Redesigning an antibody Fv against a DUF2283 protein

The target is a bacterial DUF2283 domain-containing protein, and the sequence used here may be just one domain of it. The site spans several strands and loops, with many acidic side chains alongside small polar and hydrophobic ones. Every structure and outcome below comes from computation, and none has been measured at the bench.

Target sequence: MKKPKVSFRPYGGSGPLSIHWYDAFGDAEEAVRGEGVCWYSPRGEILAVEFDDVDFSSDDQTLELKDGSIVHIKVKEGRVHTDLRQPSVDTAKERRAR

Starting design: VH: QVQLVQSGAEVKKPGASVKVSCKASGYDLDNVKIHWVRQAPGQRLEWMGWINLGISNKRYSQKFQDRVTITRDTSTTTAYMELSSLRSEDTAVYYCALTDRVRRNRALDIWGQGTMVTVSS VL: DIVMTQSPDSLAVSLGERATINCKSSQSLLYPQYGKNYLAWYQQKPGQPPNLLIYWASTRASGVPDRFSGSGSGTDFTLTISSLQAEDVAVYYCHQYLASPRTFGGGTKVEIK

Numbering runs sequentially along each chain rather than following an antibody scheme. Binder residues are marked VH or VL, and unmarked residues belong to the target. At the start, VH faces the loop from Glu29 to Glu35 and the acids Glu50, Asp52 and Asp53, while VL lies mainly along the stretch from Ser7 to His20. Each variant is made from the running best and compared with it.

1. What happens on changing VH arginine 106 to isoleucine, in CDR-H3? Prediction: the variant is a poorer binder. The arginine forms salt bridges with the target's Glu50 and Asp52, whereas isoleucine only grazes Asp52. VL Tyr38 gains contact with Pro16, but a short, greasy side chain probably cannot compensate for leaving these acids without the arginine's charge. The starting design remains the running best.

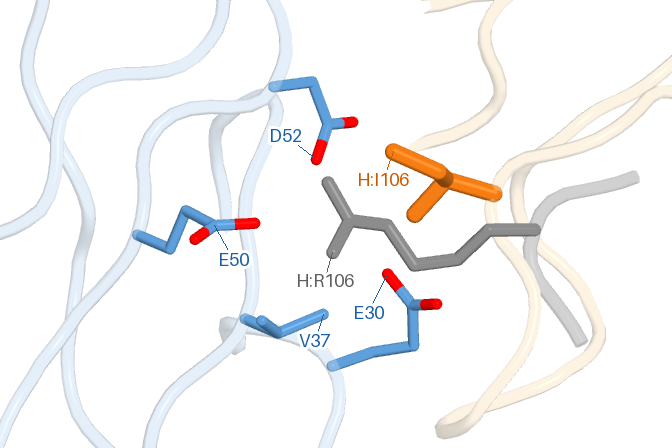
VH arginine 106 (old side chain, gray) to isoleucine (new, orange), with the target's Glu30, Val37, Glu50 and Asp52 in blue. Here and below, any dashes link polar atoms that lie close in one sampled model; the discussion ignores those that don't recur across predictions.

2. How does VL glutamine 33 to phenylalanine fare in CDR-L1? Prediction: computed binding goes up. Glutamine hydrogen-bonds to Ser7 and rests against His20. Phenylalanine gives up those interactions to lie against Ser7 and Phe8, and VH Asn31 adds a contact with Gly34. A broad ring may suit this patch better than an exposed hydrogen bond, for which water competes. This variant becomes the running best.

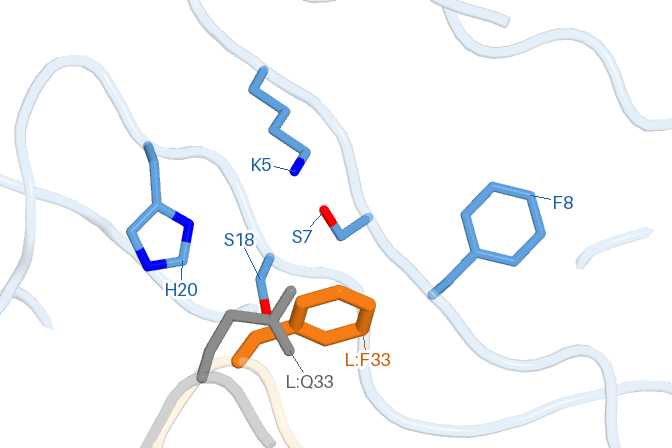
VL glutamine 33 to phenylalanine, with target Ser7, Phe8, Ser18 and His20.

3. What about VL tyrosine 31 to phenylalanine, in the same loop? Prediction: binding is essentially unchanged. Tyrosine touches Pro16 and hydrogen-bonds to Ser18. Without the hydroxyl that bond goes, but the ring nestles among Ser7, Phe8, Arg9, Pro16, Ser18 and Glu50. The wider packing plausibly offsets the loss. The tyrosine stays.

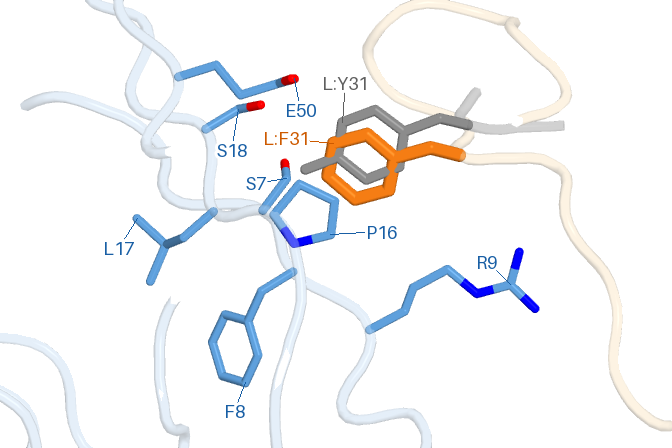
VL tyrosine 31 to phenylalanine, with target Ser7, Phe8, Arg9, Pro16, Ser18 and Glu50.

4. What comes of pairing VL leucine 30 to alanine with VL proline 32 to serine? Prediction: the variant ranks about level with the running best. Both original CDR-L1 residues merely brush Arg9. The alanine hydrogen-bonds to it through the backbone, which needs no particular side chain, and the serine has no consistent partner. Neither swap is kept.

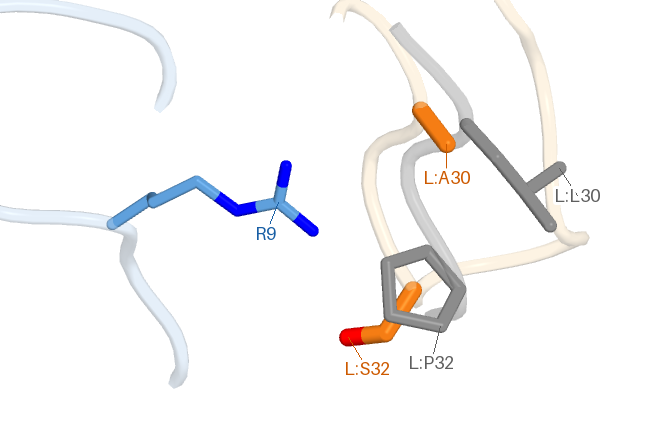
VL leucine 30 to alanine and proline 32 to serine, with target Arg9.

5. What does VH asparagine 52 to glycine do in CDR-H2? Prediction: computed binding goes down sharply. The asparagine sits against Glu35 and hydrogen-bonds to it, while glycine makes no lasting contact. The effects spread: VH Trp50 leaves Glu35 and touches Asp53, and VH Asn31 loses its hydrogen bond to the Ala31 backbone and its contact with Val32. The asparagine seems to help seat this whole target loop, although glycine's flexibility could also contribute. The swap is dropped.

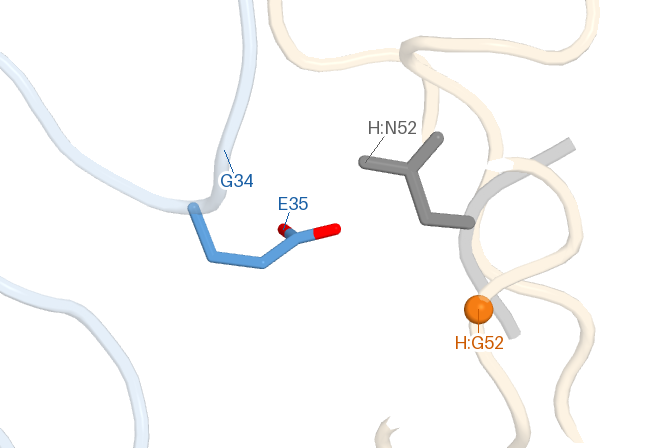
VH asparagine 52 to glycine, with target Gly34 and Glu35.

6. How does the design respond to VH lysine 33 to histidine, in CDR-H1, with VL proline 32 to isoleucine? Prediction: this is a far poorer binder. Lysine lies along Glu35 and forms a salt bridge with Asp52, but the shorter, mostly neutral histidine only skims them. The isoleucine loses proline's faint touch on Arg9. VH Asn31 slips off Val32 and Arg33, and VH Ile55 off Arg33, while VH Trp50 gains Asp53 and VL Phe33 gains Trp39. The lost charge is a likely cause, though the swaps are not tested apart. Both are discarded.

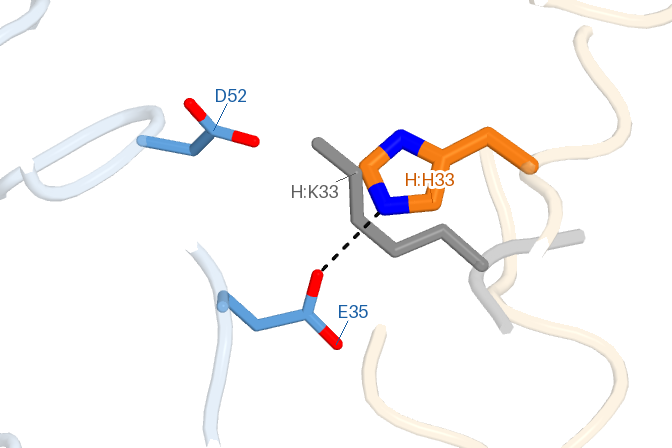
VH lysine 33 to histidine, with target Glu35 and Asp52.

7. Where does VH isoleucine 55 to threonine, together with VL leucine 30 to tyrosine, leave the design? Prediction: binding is improved. In CDR-H2, threonine keeps isoleucine's contact with Arg33 and adds a hydrogen bond to Glu35, a natural partner for a hydroxyl. Leucine's light touch on Arg9 gives way to a tyrosine with no regular contact in this model, but neighboring VL Tyr31 gains a hydrogen bond to the Pro16 backbone. Either swap could be responsible, and both join the running best.

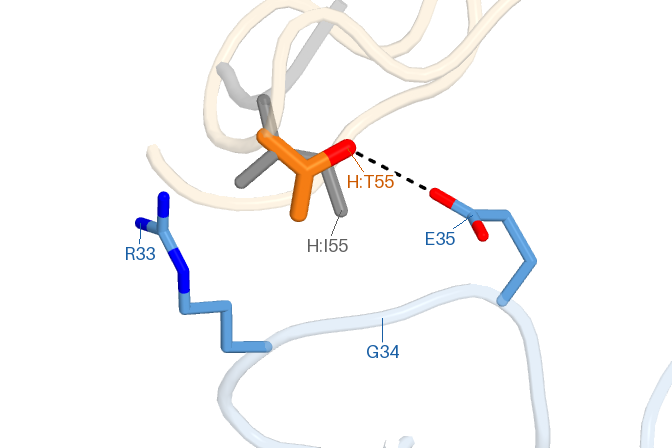
VH isoleucine 55 to threonine, with target Arg33, Gly34 and Glu35.

8. What follows from VH lysine 33 to asparagine plus VH arginine 101 to histidine? Prediction: the variant ranks lower. Asparagine still touches Glu35 but loses the salt bridge to Asp52. In CDR-H3, histidine stays against Glu30 and hydrogen-bonds to it, giving up arginine's bond to the Ala31 backbone. VH Trp50 gains contacts with Asp53, including a hydrogen bond, and VH Arg104 reaches Glu30. Removing positive charge from this acidic surface probably costs more than those gains return, but the blame cannot be divided. Neither swap goes forward.

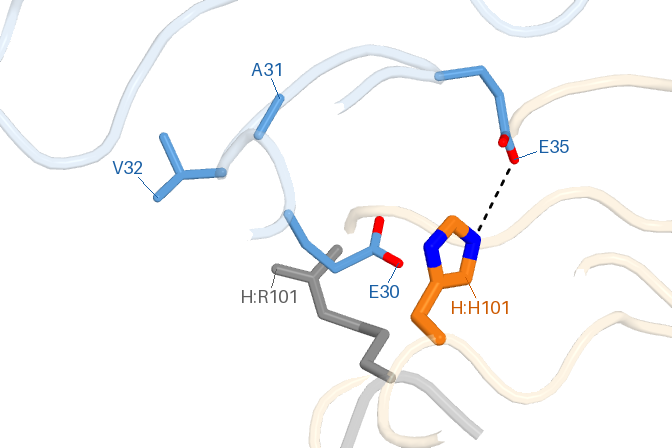
VH arginine 101 to histidine, with target Glu30, Ala31, Val32 and Glu35.

9. And VH valine 102 to glycine, in CDR-H3? Prediction: computed binding holds about steady. Neither residue engages the target consistently, which may explain the tolerance. A hydrogen bond appears between VH Trp50 and Asp53 without an evident benefit. The valine is retained.

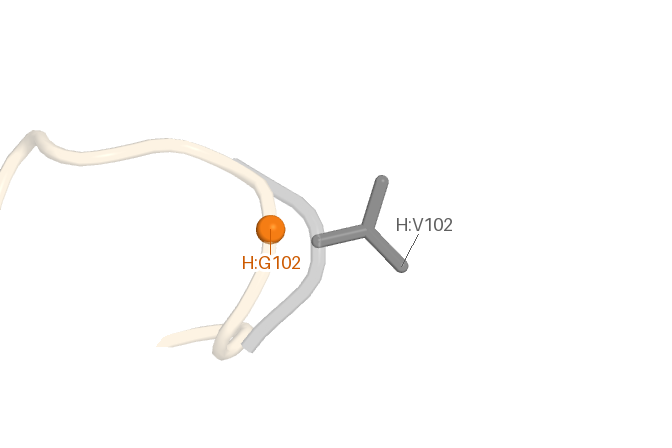
VH valine 102 to glycine, with no target residue close enough to be drawn.

10. What is the effect of VH arginine 101 to lysine? Prediction: there is no clear change in binding. Lysine keeps the contact with Glu30 and loses the hydrogen bond to the Ala31 backbone. That bond therefore looks dispensable, at least while a long, positive side chain remains beside the acid. The running best keeps its arginine.

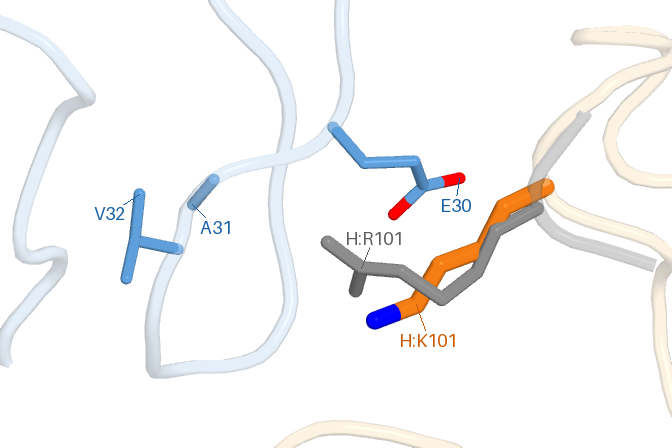
VH arginine 101 to lysine, with target Glu30, Ala31 and Val32.

11. How does VL tyrosine 34 to asparagine play out in CDR-L1? Prediction: the swap improves binding. Tyrosine leans on Trp39, whereas the smaller asparagine sits against Glu50 and hydrogen-bonds to it. VL Pro32 also settles onto Arg9. An amide is a good donor for a carboxylate, and shedding bulk may let the loop fit more closely. This is the new running best.

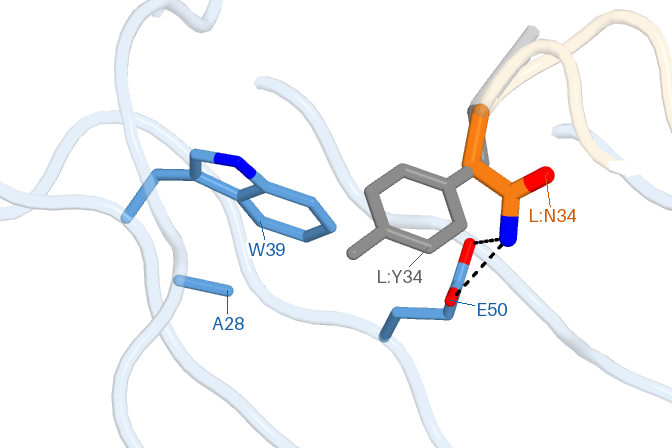
VL tyrosine 34 to asparagine, with target Ala28, Trp39 and Glu50.

12. What about VH glycine 54 to leucine, in CDR-H2? Prediction: the variant ranks much the same. Glycine hardly reaches Arg33, and leucine makes fuller contact with it. Extra packing against a long, flexible side chain may simply be worth little. The glycine stays.

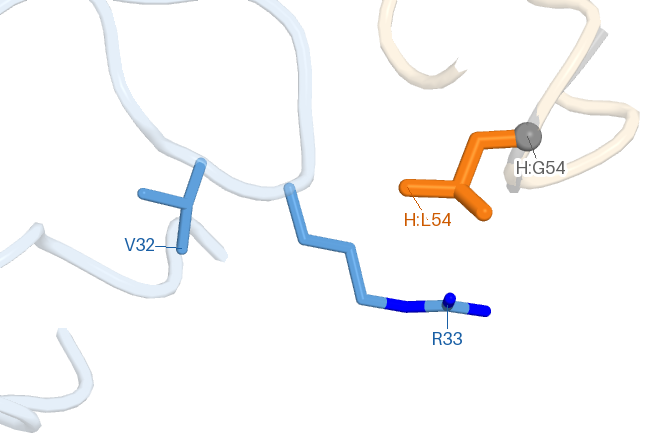
VH glycine 54 to leucine, with target Val32 and Arg33.

13. What happens with VL tyrosine 38 to lysine, in CDR-L1? Prediction: binding is reduced. Lysine trades tyrosine's contact with Pro16 for a salt bridge to Glu50. Meanwhile VH Arg106 loses its own bridge to Glu50 and forms one with Glu30. VL Tyr31 gains contact with Glu50 but loses hydrogen bonds to the backbone of Ser7 and Ser18. The new charge appears to compete for an acid that already has a partner, unsettling its neighbors. The swap is set aside.

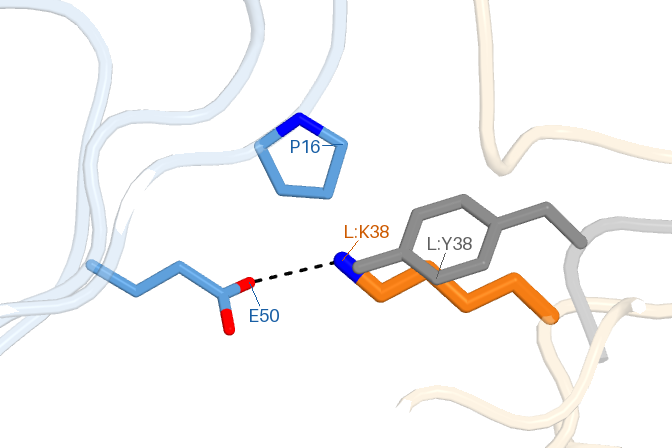
VL tyrosine 38 to lysine, with target Pro16 and Glu50.

14. How do VH threonine 55 to glutamine and VL serine 100 to asparagine fare together? Prediction: computed binding stays roughly where it is. Glutamine keeps the Arg33 contact but not the hydrogen bond to Glu35. In CDR-L3, asparagine reproduces serine's backbone hydrogen bond to Ser14 and its bond to Asp53. VH Trp50 also touches and hydrogen-bonds to Asp53. Either that compensates, or the threonine's bond is not essential. Neither swap is adopted.

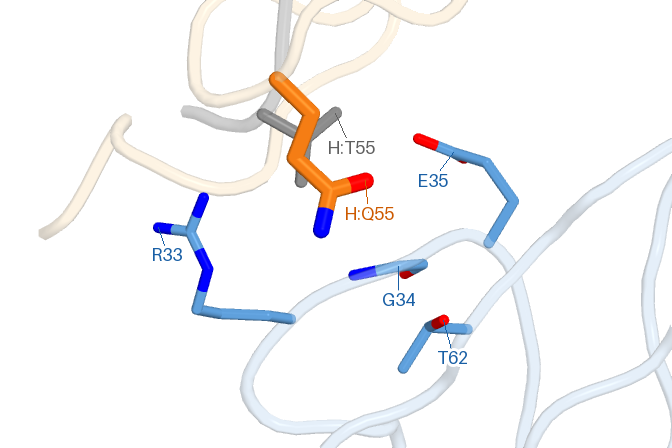
VH threonine 55 to glutamine, with target Arg33, Gly34, Glu35 and Thr62.

15. What results from VL proline 32 to glycine with VL phenylalanine 33 to arginine? Prediction: the variant is a comparable binder. Glycine gives up proline's contact with Arg9. Arginine lies against Ser7, Ser18 and His20 where phenylalanine meets Ser7 and Phe8, and VL Tyr31 loses its hydrogen bond to the Pro16 backbone. Arginine's long chain and flat tip may offer a substitute packing surface, so an aromatic ring does not seem obligatory. The running best stands.

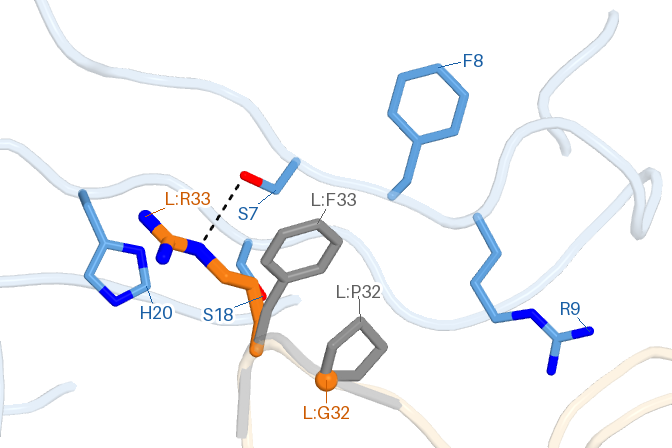
VL proline 32 to glycine and phenylalanine 33 to arginine, with target Ser7, Phe8, Arg9, Ser18 and His20.

The overall best is variant 11, which carries VH isoleucine 55 to threonine, VL leucine 30 to tyrosine, VL glutamine 33 to phenylalanine and VL tyrosine 34 to asparagine. It is a far better predicted binder than the starting design, and its interface is modelled with confidence.

Final design: VH: QVQLVQSGAEVKKPGASVKVSCKASGYDLDNVKIHWVRQAPGQRLEWMGWINLGTSNKRYSQKFQDRVTITRDTSTTTAYMELSSLRSEDTAVYYCALTDRVRRNRALDIWGQGTMVTVSS VL: DIVMTQSPDSLAVSLGERATINCKSSQSLYYPFNGKNYLAWYQQKPGQPPNLLIYWASTRASGVPDRFSGSGSGTDFTLTISSLQAEDVAVYYCHQYLASPRTFGGGTKVEIK

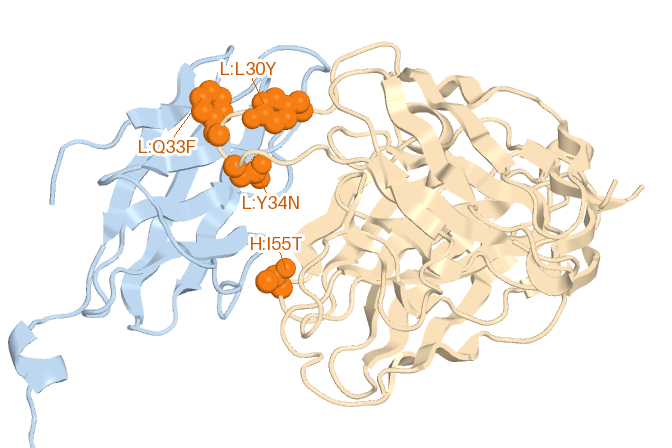
The whole final complex, with the target in pale blue, the binder in pale orange and the side chains that differ from the start as orange spheres.

What does this target want from a binder? The predictions favor long, positive side chains at its acids: VH Arg106 at Glu50 and Asp52, probably VH Lys33 at Asp52, and arginine or lysine at VH 101 beside Glu30. They also favor neutral hydrogen-bond donors, above all VH Asn52 at Glu35, along with VL Asn34 at Glu50. In the final model, VH Thr55 and VH Asn57 join in around Glu35, while VH Asn31 holds the nearby target backbone.

Along the stretch from Ser7 to Ser18, the predictions favor broad packing surfaces: tyrosine or phenylalanine at VL 31, phenylalanine over glutamine at VL 33, and tyrosine over lysine at VL 38. VH 54, VH 102 and VL 30 look more forgiving. The things to avoid are stripping the side chain from VH Asn52, removing the charges that meet Asp52, and crowding Glu50 with a lysine at VL 38.